Biochemist: This site on our target, a GGDEF domain-containing protein from Actinomycetota, poses a mixed problem. Greasy side chains, including prolines and aromatics, sit beside arginines and acidic residues, so a binder must bury hydrophobic surface while pairing charges correctly. The binder is a 72-residue helical miniprotein. The sequences are:

Target: MFTHDGLKDVLTHLAAPPLFYEELRREIARMERNGERFAILRLVLDLNFQKEVDVVNFSEAIVRATRGEELVARLGEFECAVLVRGNENAAENLLQRIAMNCTLQESALGFTTSHISSRAGESALDLLNRLDTLVLT
Starting binder: MTEEEIERAAEYAYFSGRLDLRAAKRTGDKSPALAKIEEYIRAIEEAIEREPSDPLDDILERLRELYEELSQ

The predicted pose of the binder on its target:
């Protein structure tokens, strides 16, 4: 877990968008070098859980489920993203762990999600656009 | 700034603009995001005038599409 002043969200201590974008670039470069794919998991907290304490608890549930090499970011008031090591199956397994952690919260946090796996030769912007076209479920 | 640094900054500007689009859809207030995207477009147009750049042309087209989407 990196700590970096000015690149971390003040409320959650998750990576801020500039750090997320730089880490995404590094993940793409790593994949192009060694062929190992990654995924992006996008998570959006439900309307019923949009107090600051809900955002903090949500971020903690995500961090507890992720590995140390997987970056967790806050990309919007109620949106988080994870750079997941592995393919679609790794993202689905991580999602199941996050959902379990959210269910065990006293308020049982609800969220919607989407994810996408990287492709060789795809730019960061094209990958992010593919993710944006997916419906949150 | 080097050409690579300009291209990197432009890429981030587009990513940041996508996040702003999400926020504007939630709040209904598009004006700050539109103004920022217009500034980015003008800066990239000026950079291309000084030195042609295929990567900057691509990003410029993406930003123009984003502006149109946000304006609707």

Structural biologist: One caution first: every structure and ranking here is a model's computed opinion of the interface, and nothing was measured at the bench. In the starting model, the binder's first helix does most of the work. Its Phe15 and Leu19 meet the target's hydrophobic patch, while its Arg18 and Arg22 pair with target acids. Arg62, on the third helix, adds a contact at the edge.

Biochemist: Begin with Tyr12 on the binder's first helix, which lies against the target's Pro17, Pro18 and Tyr21. What does the Tyr12Leu substitution do?

Structural biologist: Predicted affinity increases, and this mutant becomes the incumbent. The contacts don't explain why: Leu12 keeps only Pro18 of the three target residues. Perhaps a smaller, purely aliphatic side chain suits this greasy spot better than a bulky phenol.

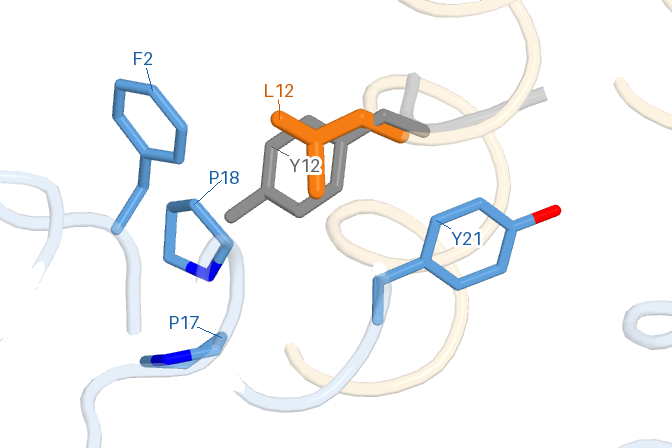
Close-up of Tyr12Leu, with the old side chain in gray, the new one in orange and the target's Phe2, Pro17, Pro18 and Tyr21 in blue. The close-ups each come from a single predicted structure, whose polar contacts are dashed; the discussion ignores those that don't recur across predictions.

Biochemist: With Leu12 in place, consider Glu51, in a binder loop. How does Glu51Leu fare?

Structural biologist: It ranks about the same, so the incumbent stays. Neither the acid nor the leucine has a lasting contact with the target, so trading charge for grease here has little to act on.

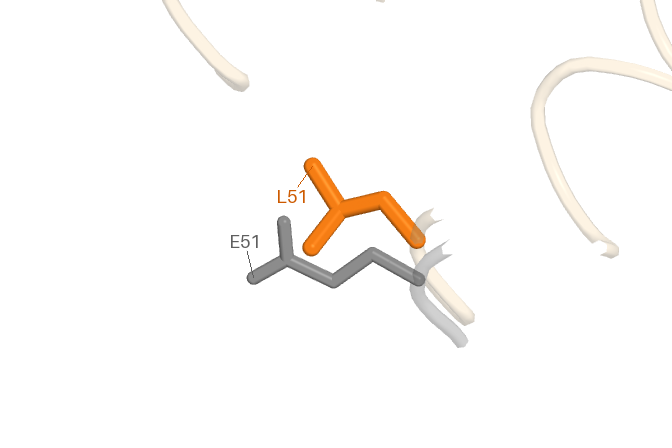
Close-up of Glu51Leu, where no target residue is near enough to be drawn.

Biochemist: Now Phe15, in the middle of the first helix. In the incumbent it touches the target's Pro17, Phe20, Tyr21, Leu75 and Leu128. One mutant combines Phe15Met with Leu56Ala, the latter on the third helix and away from the target. What happens?

Structural biologist: The modelled interface deteriorates badly, and the incumbent stands. The model no longer places the binder reliably, so there are no new contacts to interpret. Methionine is hydrophobic but lacks an aromatic ring, which may matter in this pocket. Still, two substitutions came together, so this mutant alone can't assign the blame.

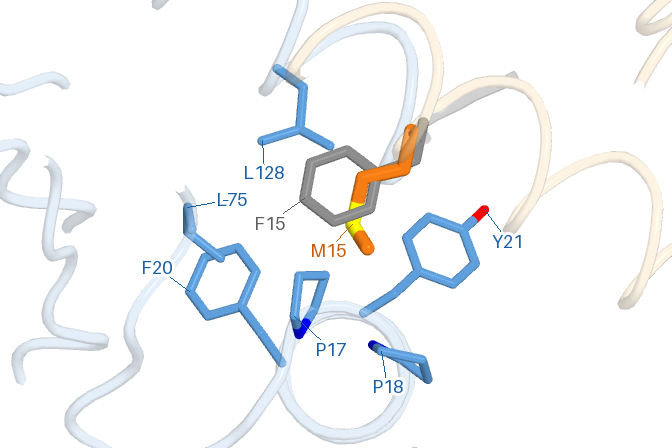
Close-up of Phe15Met near the target's Pro17, Pro18, Phe20, Tyr21, Leu75 and Leu128.

Biochemist: What about Phe15Arg as a single substitution?

Structural biologist: It ranks far worse, and the incumbent is kept. Again the model gives no dependable placement. This time the change is isolated: a positive charge replaces an aromatic ring that had five hydrophobic or aromatic target neighbours, and burying that charge there is probably costly.

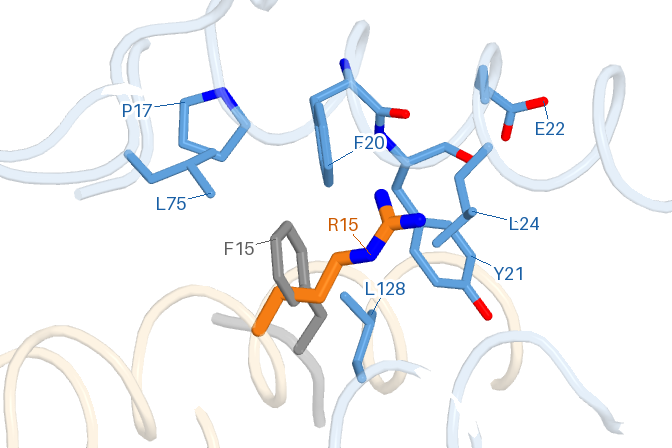
Close-up of Phe15Arg, laid onto the earlier design's pose, near the target's Pro17, Phe20, Tyr21, Glu22, Leu24, Leu75 and Leu128.

Biochemist: Suppose Phe15Arg is paired with Arg22Glu. Binder Arg22, further along the same helix, lies near the target's Arg42 but forms salt bridges with its Glu79 and Asp132.

Structural biologist: Predicted affinity falls sharply, and the incumbent holds. Once more the pose can't be trusted. Glu22 would put a negative charge where the target already offers two acids, so repulsion is a likely added problem. But Phe15Arg is damaging by itself, so this mutant can't show what Arg22Glu contributes.

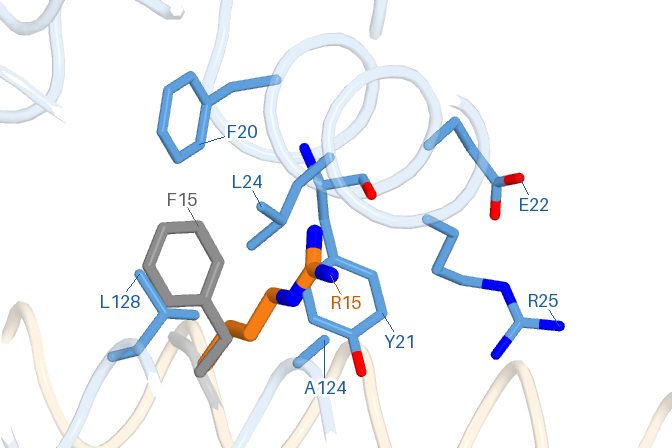
Close-up of Phe15Arg from the double mutant, laid onto the earlier design's pose, near the target's Phe20, Tyr21, Glu22, Leu24, Arg25, Ala124 and Leu128.

Biochemist: Leu19 is one turn along from Phe15 and touches the target's Pro17 and Leu75. Does the slightly smaller Leu19Val matter?

Structural biologist: It ranks far worse, so the leucine remains. Val19 still meets Leu75 but loses Pro17, perhaps because it is shorter. Elsewhere, binder Arg8 gains a contact with the target's Glu22, and binder Arg26 reaches Leu47, including a hydrogen bond to its backbone. Those gains don't rescue the ranking, and one lost contact seems a thin explanation for so large a drop.

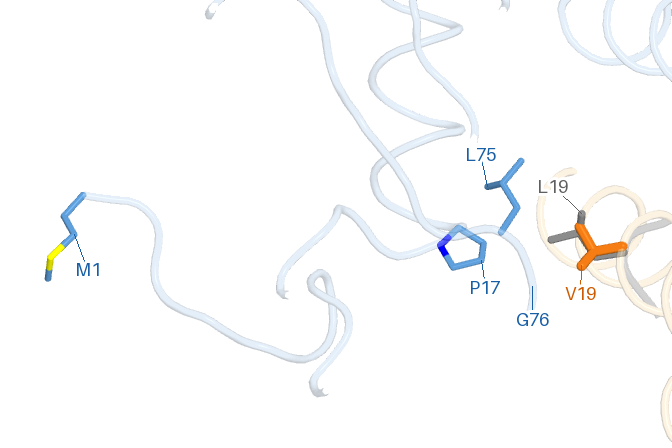
Close-up of Leu19Val near the target's Met1, Pro17, Leu75 and Gly76.

Biochemist: Next, a double mutant of the incumbent: Ser16Met on the first helix and Ile44Val on the second. Neither original residue has a steady target contact.

Structural biologist: The modelled interface improves, and both substitutions are carried forward. Met16 now lies against the target's Pro17 and Pro18, where the small, polar serine had made no steady contact. Val44 still touches nothing on the target. Added hydrophobic contact at position 16 is the likelier source of the gain, but the pair was never separated.

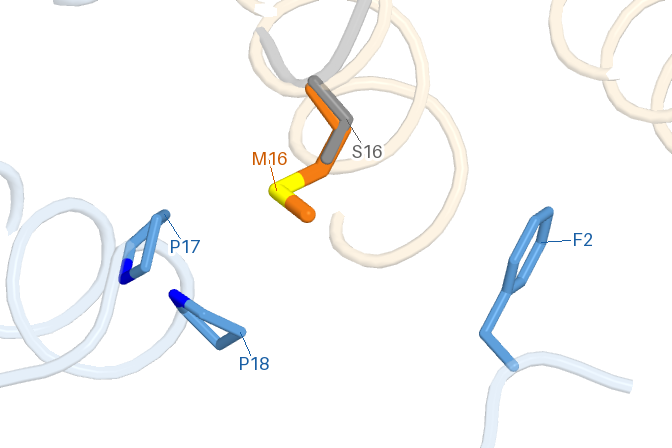
Close-up of Ser16Met near the target's Phe2, Pro17 and Pro18.

Biochemist: From this new incumbent, take Ser53Asn in a loop together with Pro55Ala at the third helix. Do they register?

Structural biologist: Hardly: the mutant ranks level with the incumbent, which stays. All four side chains, old and new, lack steady contact with the target, so a small effect is unsurprising.

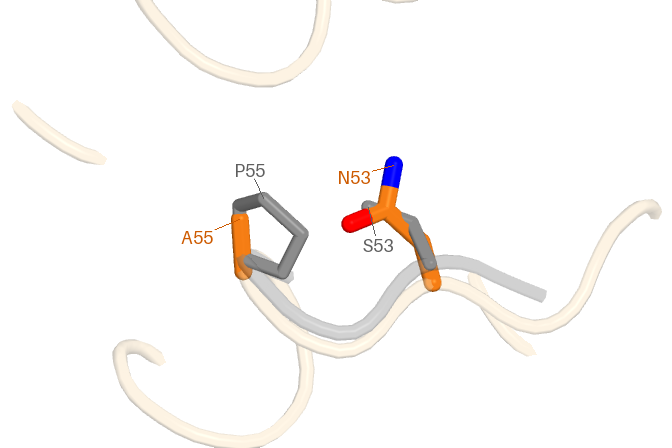
Close-up of Ser53Asn and Pro55Ala, with no target residue near enough to be drawn.

Biochemist: And Asp20Ser on the first helix, combined with Arg50Leu on the second?

Structural biologist: Predicted affinity is essentially unchanged, and neither substitution is adopted. Asp20 is on the interface helix, yet neither it nor Ser20 has a steady target contact. The same is true of Arg50 and Leu50. Removing these two charges appears to cost nothing at the interface.

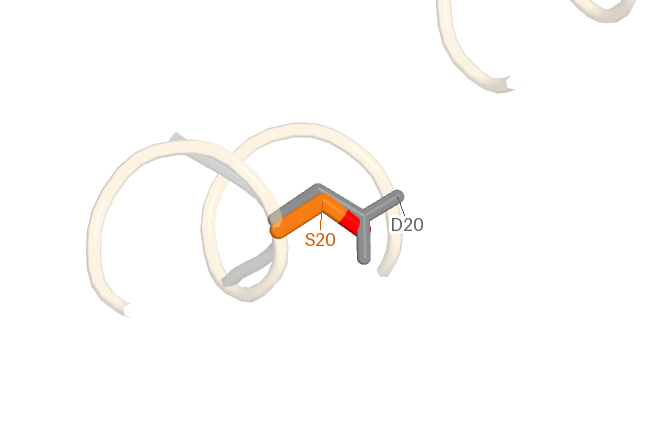
Close-up of Asp20Ser, with no target residue near enough to be drawn.

Biochemist: Asp57Ser removes another negative charge, this time on the third helix. Any effect?

Structural biologist: No real change in rank, so the incumbent continues. Position 57 has no steady contact with the target before or after, and the lost charge has no partner there to miss it.

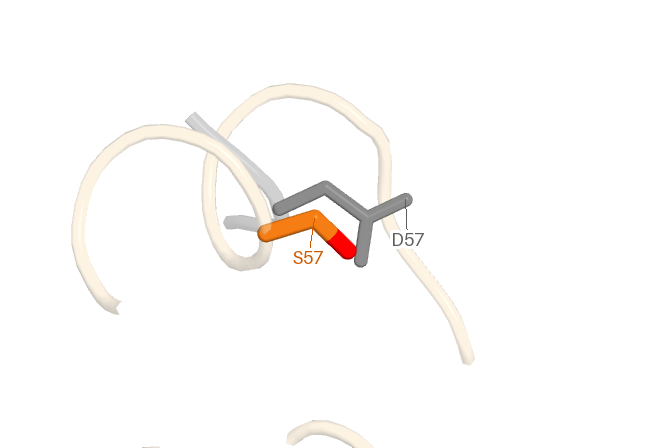
Close-up of Asp57Ser, with no target residue near enough to be drawn.

Biochemist: Does Pro55Ala behave differently without Ser53Asn beside it?

Structural biologist: It also ranks about even with the incumbent, which is retained. Neither proline nor alanine contacts the target steadily at position 55, so the interface has little reason to respond.

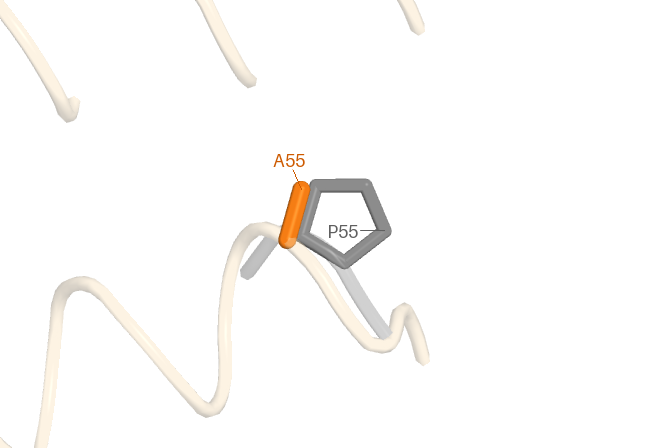
Close-up of Pro55Ala, with no target residue near enough to be drawn.

Biochemist: Arg50Leu returns, now with Leu56Ala. What does this double mutant do?

Structural biologist: The modelled interface neither improves nor deteriorates appreciably, and the incumbent stays. Neither position touches the target, though contacts shift elsewhere. Binder Tyr14 loses its hydrogen bond to the target's Asn129, and binder Arg62 loses its contact with Leu125, while binder Arg26 gains one with Leu47. The ranking suggests that these peripheral contacts are not decisive.

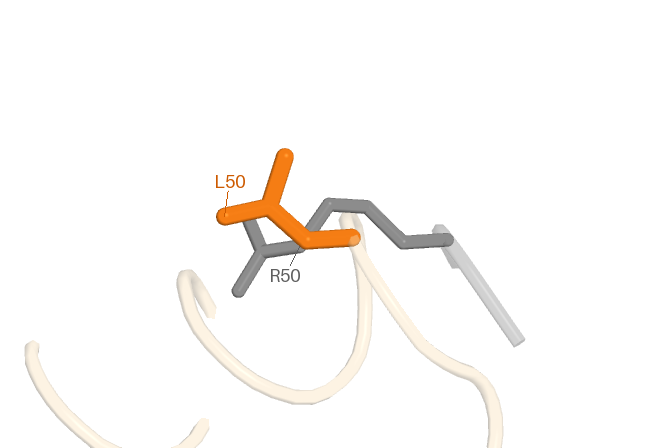
Close-up of Arg50Leu, with no target residue near enough to be drawn.

Biochemist: Arg18 on the first helix has a salt bridge with the target's Asp132. One mutant joins Arg18Gln to Tyr40Trp, on the second helix and clear of the target.

Structural biologist: It ranks worse, and the incumbent keeps its place. Gln18 forms a hydrogen bond with the target's Asn129 instead, but being neutral it can't replace the salt bridge. Binder Arg26 also loses its contact with Phe78. Trp40 gains no target contact, yet the two substitutions weren't tested apart, so the loss of charge is only the likelier cause.

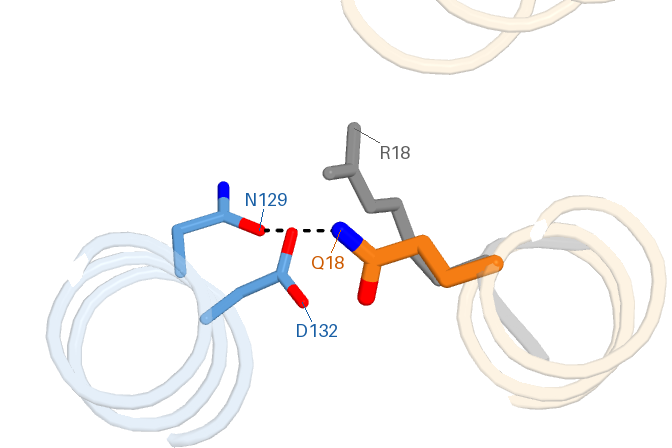
Close-up of Arg18Gln near the target's Asn129 and Asp132.

Biochemist: What does Leu56Ala do alone?

Structural biologist: Very little: its rank is about equal, and the incumbent is unchanged. Binder Arg62 loses its contact with the target's Leu125, and binder Arg26 gains a hydrogen bond to the backbone of Leu45. This also bears on the earlier Phe15Met pair, since Leu56Ala seems an unlikely culprit for that collapse.

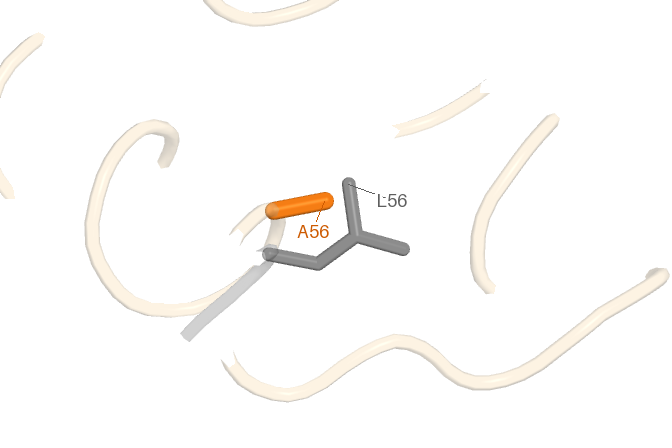
Close-up of Leu56Ala, with no target residue near enough to be drawn.

Biochemist: Glu11, on the first helix, hydrogen-bonds to the target's Tyr21, forms a salt bridge with its Arg25 and touches Leu125. How does Glu11Ile rank?

Structural biologist: Far worse, so Glu11 stays. Ile11 still lies against Tyr21 but loses the hydrogen bond, the salt bridge and the Leu125 contact. The salt bridge between binder Arg62 and the target's Asp126 disappears too. An uncharged side chain probably leaves Arg25 without its partner.

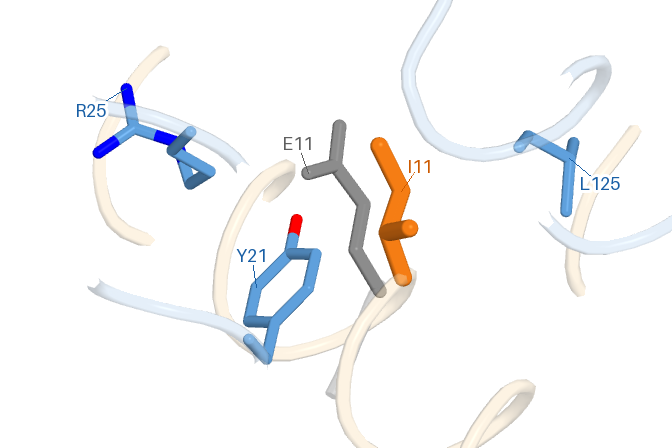
Close-up of Glu11Ile near the target's Tyr21, Arg25 and Leu125.

Biochemist: Consider Phe15Met again, now with Ala9Leu on the same helix. Ala9 has no steady target contact.

Structural biologist: Predicted affinity drops steeply, and the incumbent remains. Here Met15 can be examined: it keeps the target's Pro17, Tyr21 and Leu128 but loses Phe20 and Leu75. Leu9 finds no steady contact. Methionine seems to fill the pocket less completely than phenylalanine, though Ala9Leu may contribute.

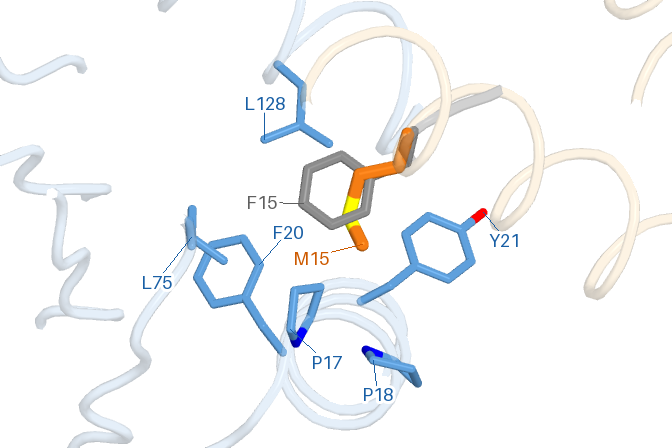
Close-up of Phe15Met near the target's Pro17, Pro18, Phe20, Tyr21, Leu75 and Leu128.

Biochemist: So which design ends up on top?

Structural biologist: The incumbent carrying Tyr12Leu, Ser16Met and Ile44Val. It ranks far better than the starting design, and its modelled interface is confident.

Final binder: MTEEEIERAAELAYFMGRLDLRAAKRTGDKSPALAKIEEYIRAVEEAIEREPSDPLDDILERLRELYEELSQ

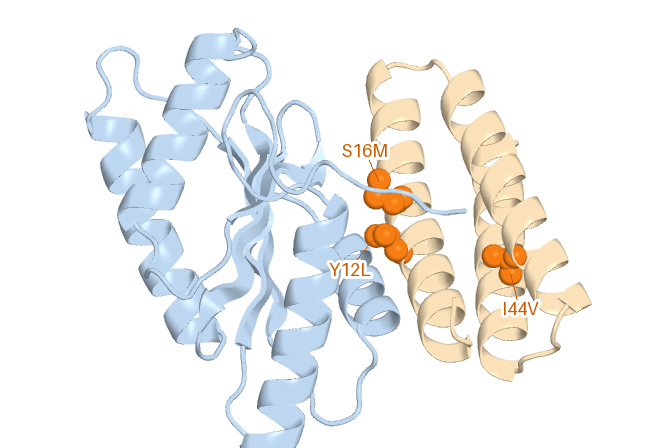
The whole final complex, with the target in pale blue, the binder in pale orange and the side chains that differ from the start as orange spheres.

Biochemist: What, then, does this target want from a binder?

Structural biologist: The predictions favor one helix with a greasy centre and well-placed charges. Position 15 wants phenylalanine: arginine fails alone, and methionine fails in both pairings. Position 19 wants leucine, since even valine ranks far worse. Near the target's Pro17 and Pro18, leucine at 12 is favored over tyrosine, and methionine at 16 looks helpful, though it arrived with Ile44Val.

Biochemist: And the charges?

Structural biologist: Keep an acid at 11 to face the target's Arg25 and Tyr21. Arginine at 18 appears to suit Asp132, with the doubt that Tyr40Trp came along. Arginine at 22 has fitting partners in Glu79 and Asp132, but its reversal was tried only beside a damaging change. Avoid placing a charge in the pocket at 15 or stripping it from 11. Substitutions at 20, 50, 51, 53, 55, 56 and 57, away from steady contact, barely move the predictions, so the first helix deserves the attention.